Substitutions in a minibinder against a TNase-like protein

The binder covers a surface of strands, loops and helical segments on a TNase-like domain-containing protein from Hyphomicrobiales. It is a 66-residue minibinder that meets this surface with two helices. All structures and outcomes here are computed predictions, not laboratory measurements.

Target sequence: MKSVLRIAFAFLLVAPQAGAATYEAVDGNRIIVLDGDTVALPCKKPGRGCAERVRLRDIDAPEVFHPDCAEGLQQGLKAKERLAQLIRGKVVYVERDGHKDIYGRTLGALRIGSSSGVNAGMQLVREDLARPWKAGAAAREERRLWWCGSVQ

Starting binder: QRREDRYDRDFQDDFIRFFRRRYREYRRRHGHGDPPNPSRYDRRRRRRDEHRMFDAFIEEWLALRQ

The predicted pose of the binder on its target:
Amino acid sequence: MKSVLRIAFAFLLVAPQAGAATYEAVDGNRIIVLDGDTVALPCKKPGRGCAERVRLRDIDAPEVFHPDCAEGLQQGLKAKERLAQLIRGKVVYVERDGHKDIYGRTLGALRIGSSSGVNAGMQLVREDLARPWKAGAAAREERRLWWCGSVQ
Amino acid sequence: QRREDRYDRDFQDDFIRFFRRRYREYRRRHGHGDPPNPSRYDRRRRRRDEHRMFDAFIEEWLALRQ
């Protein structure tokens, strides 16, 4: 009674769980940068429902479309431009974590050059063009004060 | 700068001009005056509607470049 096997273990061991990140190589020159933490991906097949916005996980950049203040707008435009510079001319690996936010945006990251490459969103944080994201109204207010300089 | 750098900048600028124009038209049609004390439900619903329109504007722009 030996059966064997085996490959059943391999199937059990390699089957990825829901929530494992996936990666897709995309031409960085075709990624639309909406602001410093949100991009839109090119459509493979044009048509209704093809749009995909990716919200860069774990970071928050100042708002560009609904700015909190003039200084925040300036910082948000810098973050947007820098994100565009980081991906320009590069192959970008779009990391999807398998989740969407309540607005339908894909939660993920942009990896430069390979699936283990520089995380563009975290590069913005290292350059002080974005802040680490934390949930909650208090954390959101702290980030707003950081950009707008209302704290003495 | 080289034509490649100009093309990349023009691509982003062209999209942003299109998107801002469509967003202004959307706001005019939907009258976004601030009522006093909107509920959390009202604010969340308005934001979800706005994000659906963002996707539609993106799809429209991509189709125009075909």

Each variant is built on and compared with the baseline, the best design up to that point. All substitutions are in the binder, and target residues are labelled as such.

With I58K and E59D, predicted affinity worsens sharply, and the binder cannot be placed reliably. In the baseline's second helix, I58 rests against target A40, A51 and R53, while E59 hydrogen-bonds to the backbone of target G49, C50 and A51. Lysine would bring positive charge near an arginine, and aspartate has less reach than glutamate.

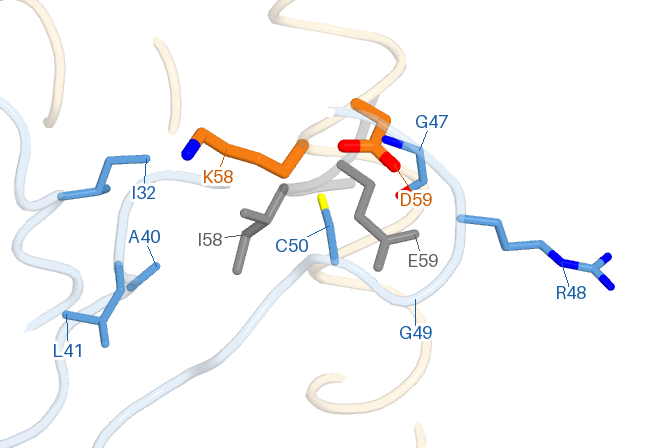
I58K and E59D laid onto the baseline pose near target A40 and G47 to C50, with old side chains gray, new ones orange and target residues blue. Only one of the repeated predictions is pictured each time, with dashes for its possible hydrogen bonds; only those that persist from model to model count as bonds in the text.

The Q12M, F15E variant is predicted to be strongly affinity-reducing, with no dependable pose. In the first helix, Q12 hydrogen-bonds to the backbone of target I31 and V33, and F15 covers target I32 and L34. Methionine lacks the amide for those bonds, and glutamate would put charge on a hydrophobic patch.

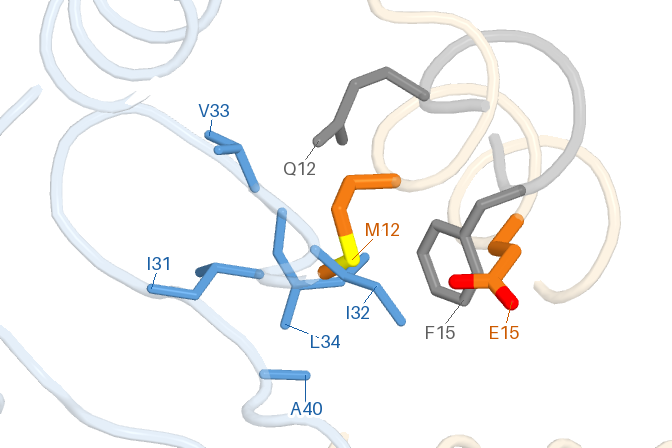
Q12M and F15E laid onto the baseline pose beside target I31 to L34.

In silico, affinity declines steeply with Y23F, R47P and Q66M, leaving the binding mode unresolved. Phenylalanine lacks the hydroxyl with which Y23 can hydrogen-bond to target H66. Proline may distort the second helix where R47 meets target Y103, and the terminal Q66 normally lies against target P46.

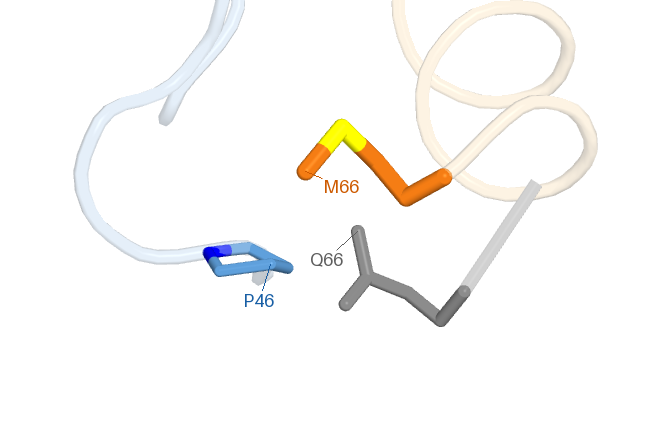
Q66M laid onto the baseline pose beside target P46.

Together, I16E, F19H and L62R greatly weaken predicted binding, and no trustworthy complex emerges. The original side chains contact target K80, F65 and C43, respectively. All three become more polar, plausibly at a cost in nonpolar contact.

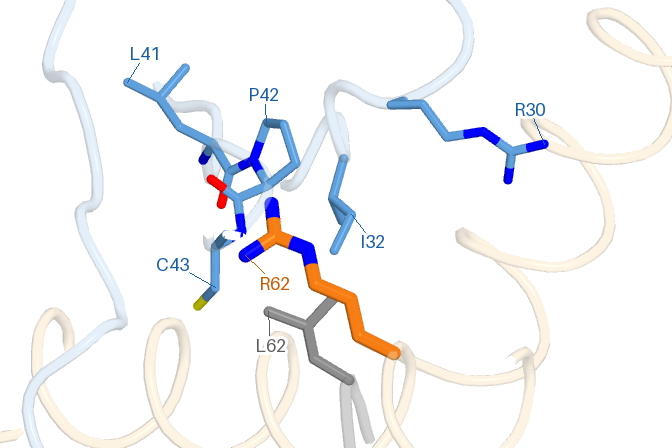
L62R laid onto the baseline pose near target I32, P42 and C43.

For F11Q, F15M and R20Q, computed affinity is much worse, and the binder's placement is uncertain. F11 lies over target R30 and I32, next to F15, whereas R20 has no lasting contact. Removing both aromatic rings from around target I32 is the likeliest explanation.

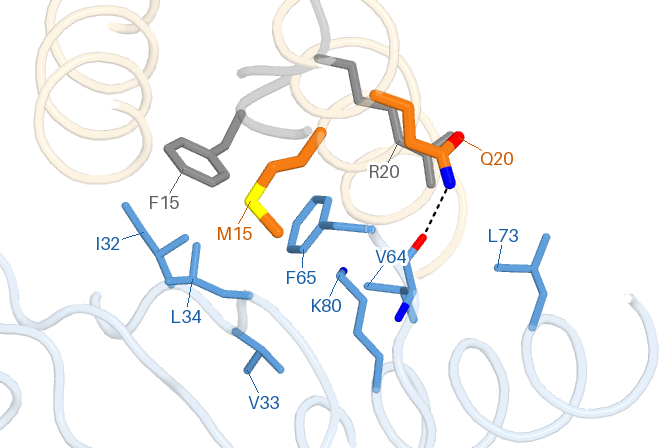
F15M and R20Q with target I32, L34, F65 and K80.

The D5K, R20K variant is predicted to be roughly affinity-neutral. Neither first-helix position engages the target consistently, before or after. Q12 loses its hydrogen bond to target I31 without evident cost, and the baseline stays.

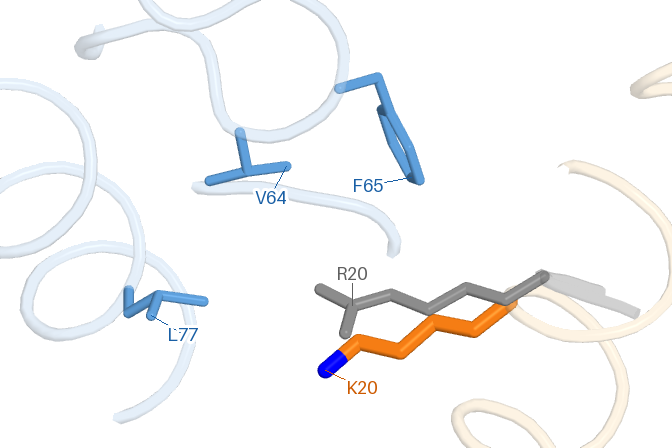
R20K with target V64, F65 and L77.

With D5E and L62Y, modelled affinity improves greatly over the baseline. L62 reaches only target C43, but the larger tyrosine ring spans target I32, P42, C43 and P46. Binder D8 also gains contact with target N29, and E59 with target C50. Position 5 stays clear of the target, so the tyrosine is the probable cause, although it is not tested alone. Both substitutions carry forward.

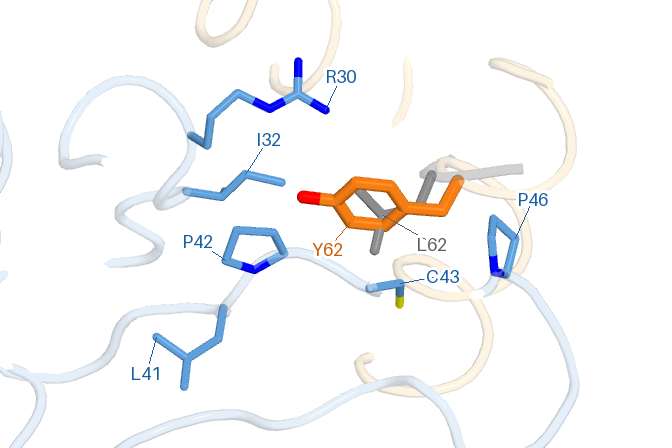
L62Y with target I32, P42, C43 and P46.

The combination D8G, F19Y and E59D weakens predicted binding. Glycine gives up contact with target N29 and R88, while Y19 still meets target F65. D59 keeps the backbone hydrogen bonds but no longer nestles against target C50 and A51, suggesting that glutamate's extra length is useful.

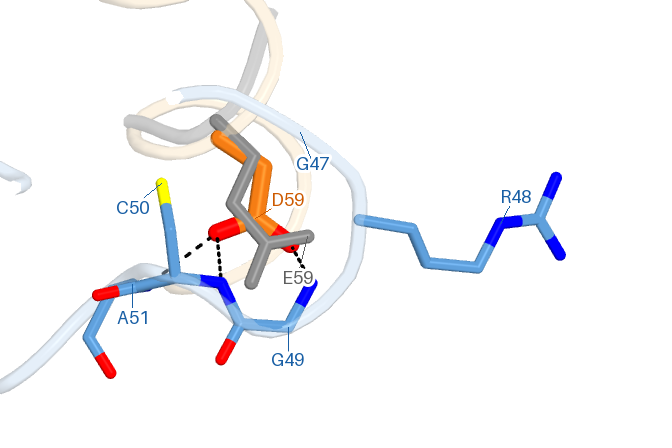
E59D beside the target loop from G47 to A51.

After E4Q, F15Y and F19L, predicted affinity worsens sharply. Y15 keeps target I32 but loses target L34, and L19 leaves target F65 and merely grazes L34. Position 4 loses a faint contact with target N29. Poorer coverage of the hydrophobic residues probably matters most.

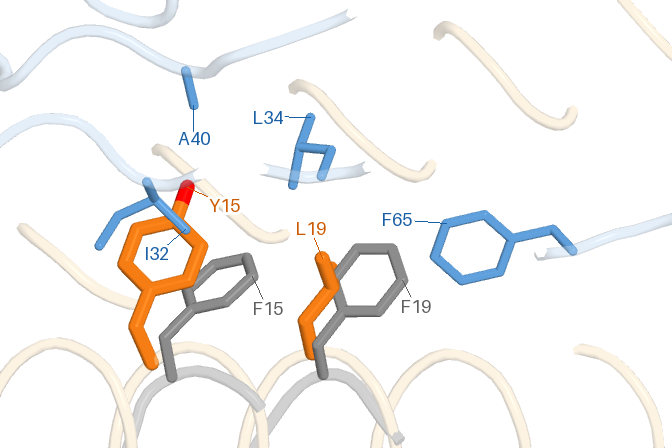
F15Y and F19L with target I32, L34 and F65.

The D55V, R65E, Q66L variant is strongly affinity-reducing in the prediction, and its pose is unreliable. Valine cannot form the salt bridge that D55 makes with target R53, and it is a poor helix former. R65 has no persistent contact to lose, and leucine's effect beside target P46 is unknown.

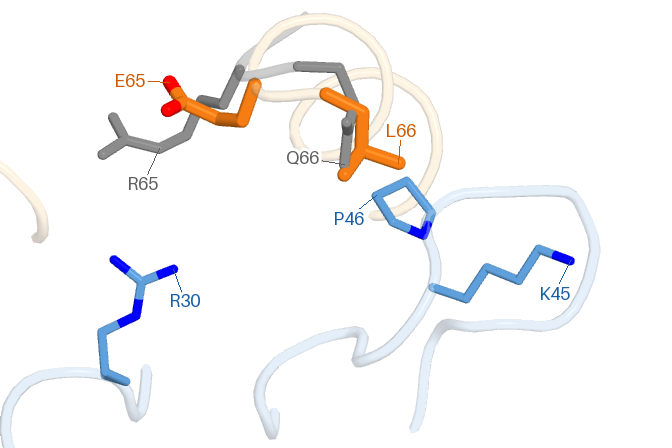
R65E and Q66L laid onto the baseline pose near target R30, K45 and P46.

In silico, D8G, R48L and F54Q improve affinity over the baseline. Q54 gives up the phenylalanine's contact with target F65 but adds a hydrogen bond to target R53, a natural partner for an amide oxygen. Binder L48 keeps the contact with target Y103. G8 only brushes target N29 and R88, and binder R9 now leans on R88. The new hydrogen bond may explain the gain, but it is not isolated. All three substitutions enter the baseline.

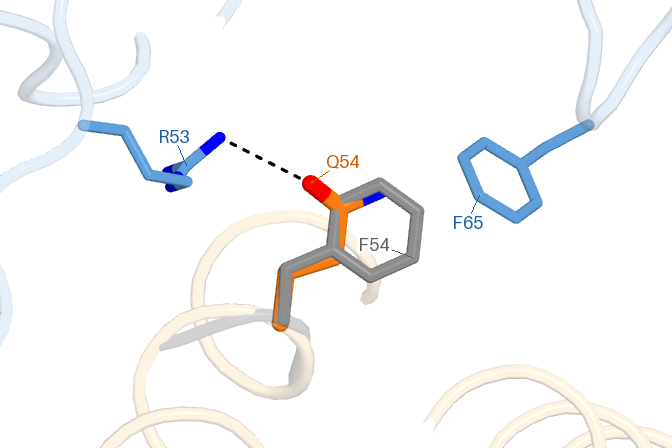
F54Q with target R53 and F65.

Introducing F11I, F15D and I58R greatly weakens predicted binding and yields no credible pose. The rings flanking target I32 are removed again, and a positive charge is again introduced near target R53. Either could account for the loss.

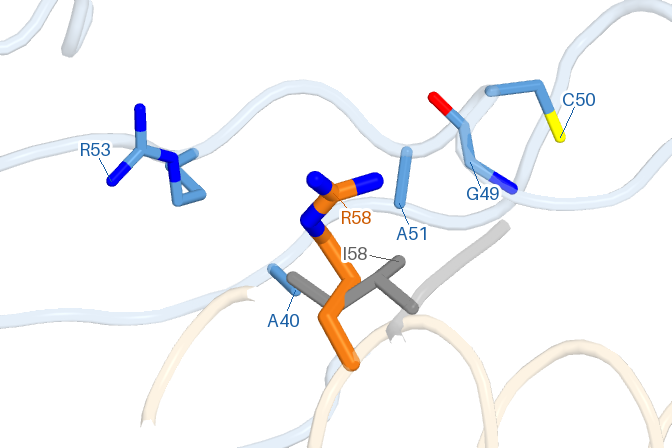
I58R with target A40, A51 and R53.

With E4P, Y62F and Q66N, computed affinity worsens. P4 loses the backbone hydrogen bond that E4 makes to target N29 in this baseline. F62 keeps target I32, P42 and C43 but not P46, which the shorter N66 scarcely reaches. The cost may be spread across both ends of the binder.

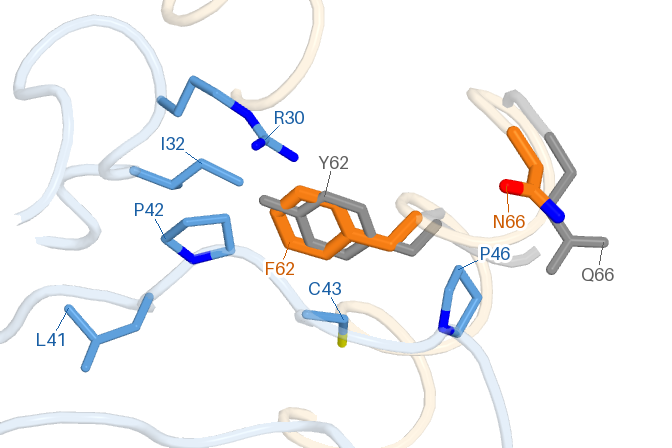
Y62F and Q66N with target I32, P42, C43 and P46.

The F19Y, Y23P variant is predicted to reduce affinity substantially. Y19 holds target F65 but loses target L34, and P23 abandons the hydrogen bond to target H66. Contacts also shift farther away: binder H51 loses its backbone hydrogen bond to target R53, and Y62 moves off target P46 toward R30 and L41. This would fit proline disturbing the first helix.

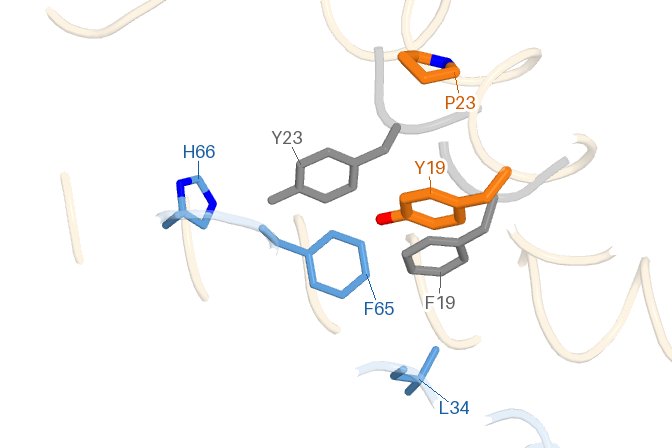
F19Y and Y23P with target L34, F65 and H66.

For E4R, R9Y and E50L, modelled affinity declines relative to the baseline. R4 loses the bond to target N29, and L50 trades a hydrogen bond to target H66 for contact with target F65. Y9 stays against target R88 without the like-charge pairing of R9, but any relief appears too small to offset those losses.

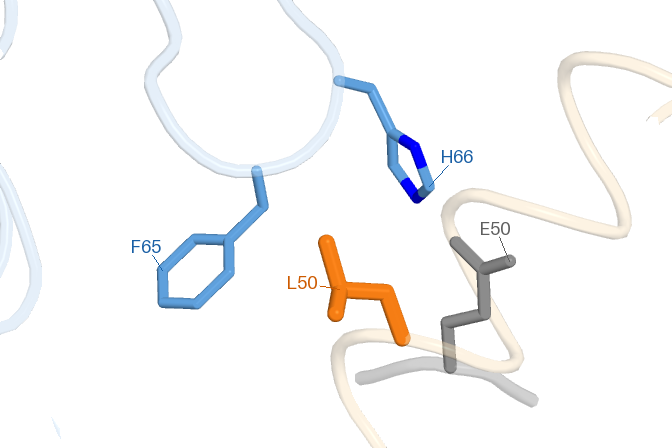
E50L with target F65 and H66.

Together, G8H, I16N and Y41E improve predicted binding. Where glycine offered almost nothing, H8 fits against target N29, A84 and R88 and hydrogen-bonds to target R88 and the I31 backbone. N16 turns a nonpolar contact with target K80 into a hydrogen bond, while position 41 remains off the interface. Binder Y7 gains target N29 and W61 gains target I32, although Y62 loses target P46. The new polar contacts are the likely source of the gain, and all three substitutions are kept.

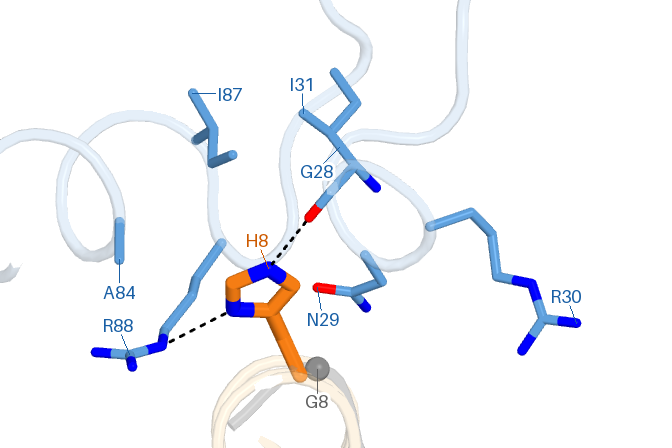
G8H with target N29, I31, A84 and R88.

This last variant is the best overall, with a confidently modelled interface and much better predicted binding than the start. It carries D5E, D8H, I16N, Y41E, R48L, F54Q and L62Y.

Final binder: QRREERYHRDFQDDFNRFFRRRYREYRRRHGHGDPPNPSREDRRRRRLDEHRMQDAFIEEWYALRQ

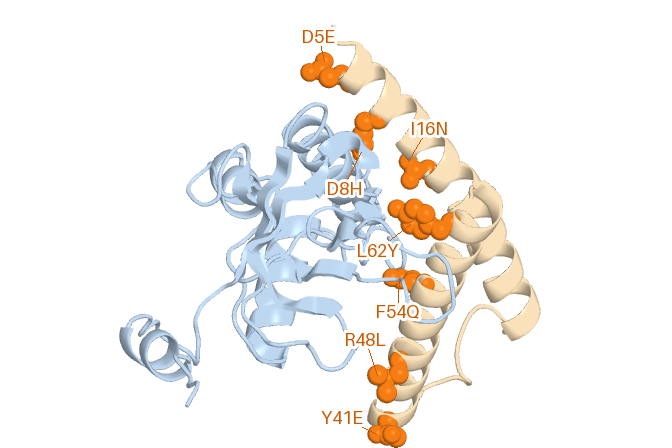
The final complex, with the target pale blue, the binder pale orange and side chains that differ from the start as orange spheres.

Because the substitutions come in groups, preferences at single positions are inferences. The predictions favor aromatic cover for target I32, L34 and F65, supplied by F11, F15, F19 and W61, with Y62 extending onto target P42 and C43. Around target R53 they favor hydrogen bonding from H51 and Q54, an acid at 55 and a nonpolar side chain at 58. Polar partners complete the interface: E59 for the target's G49 to A51 backbone, Y23 and E50 for target H66, H8 for target I31 and R88, Q12 for target V33 and N16 for target K80. The predictions argue against acids at 15, positive charge at 58 or 62, loss of the aromatic rings in the first helix, and proline within either helix.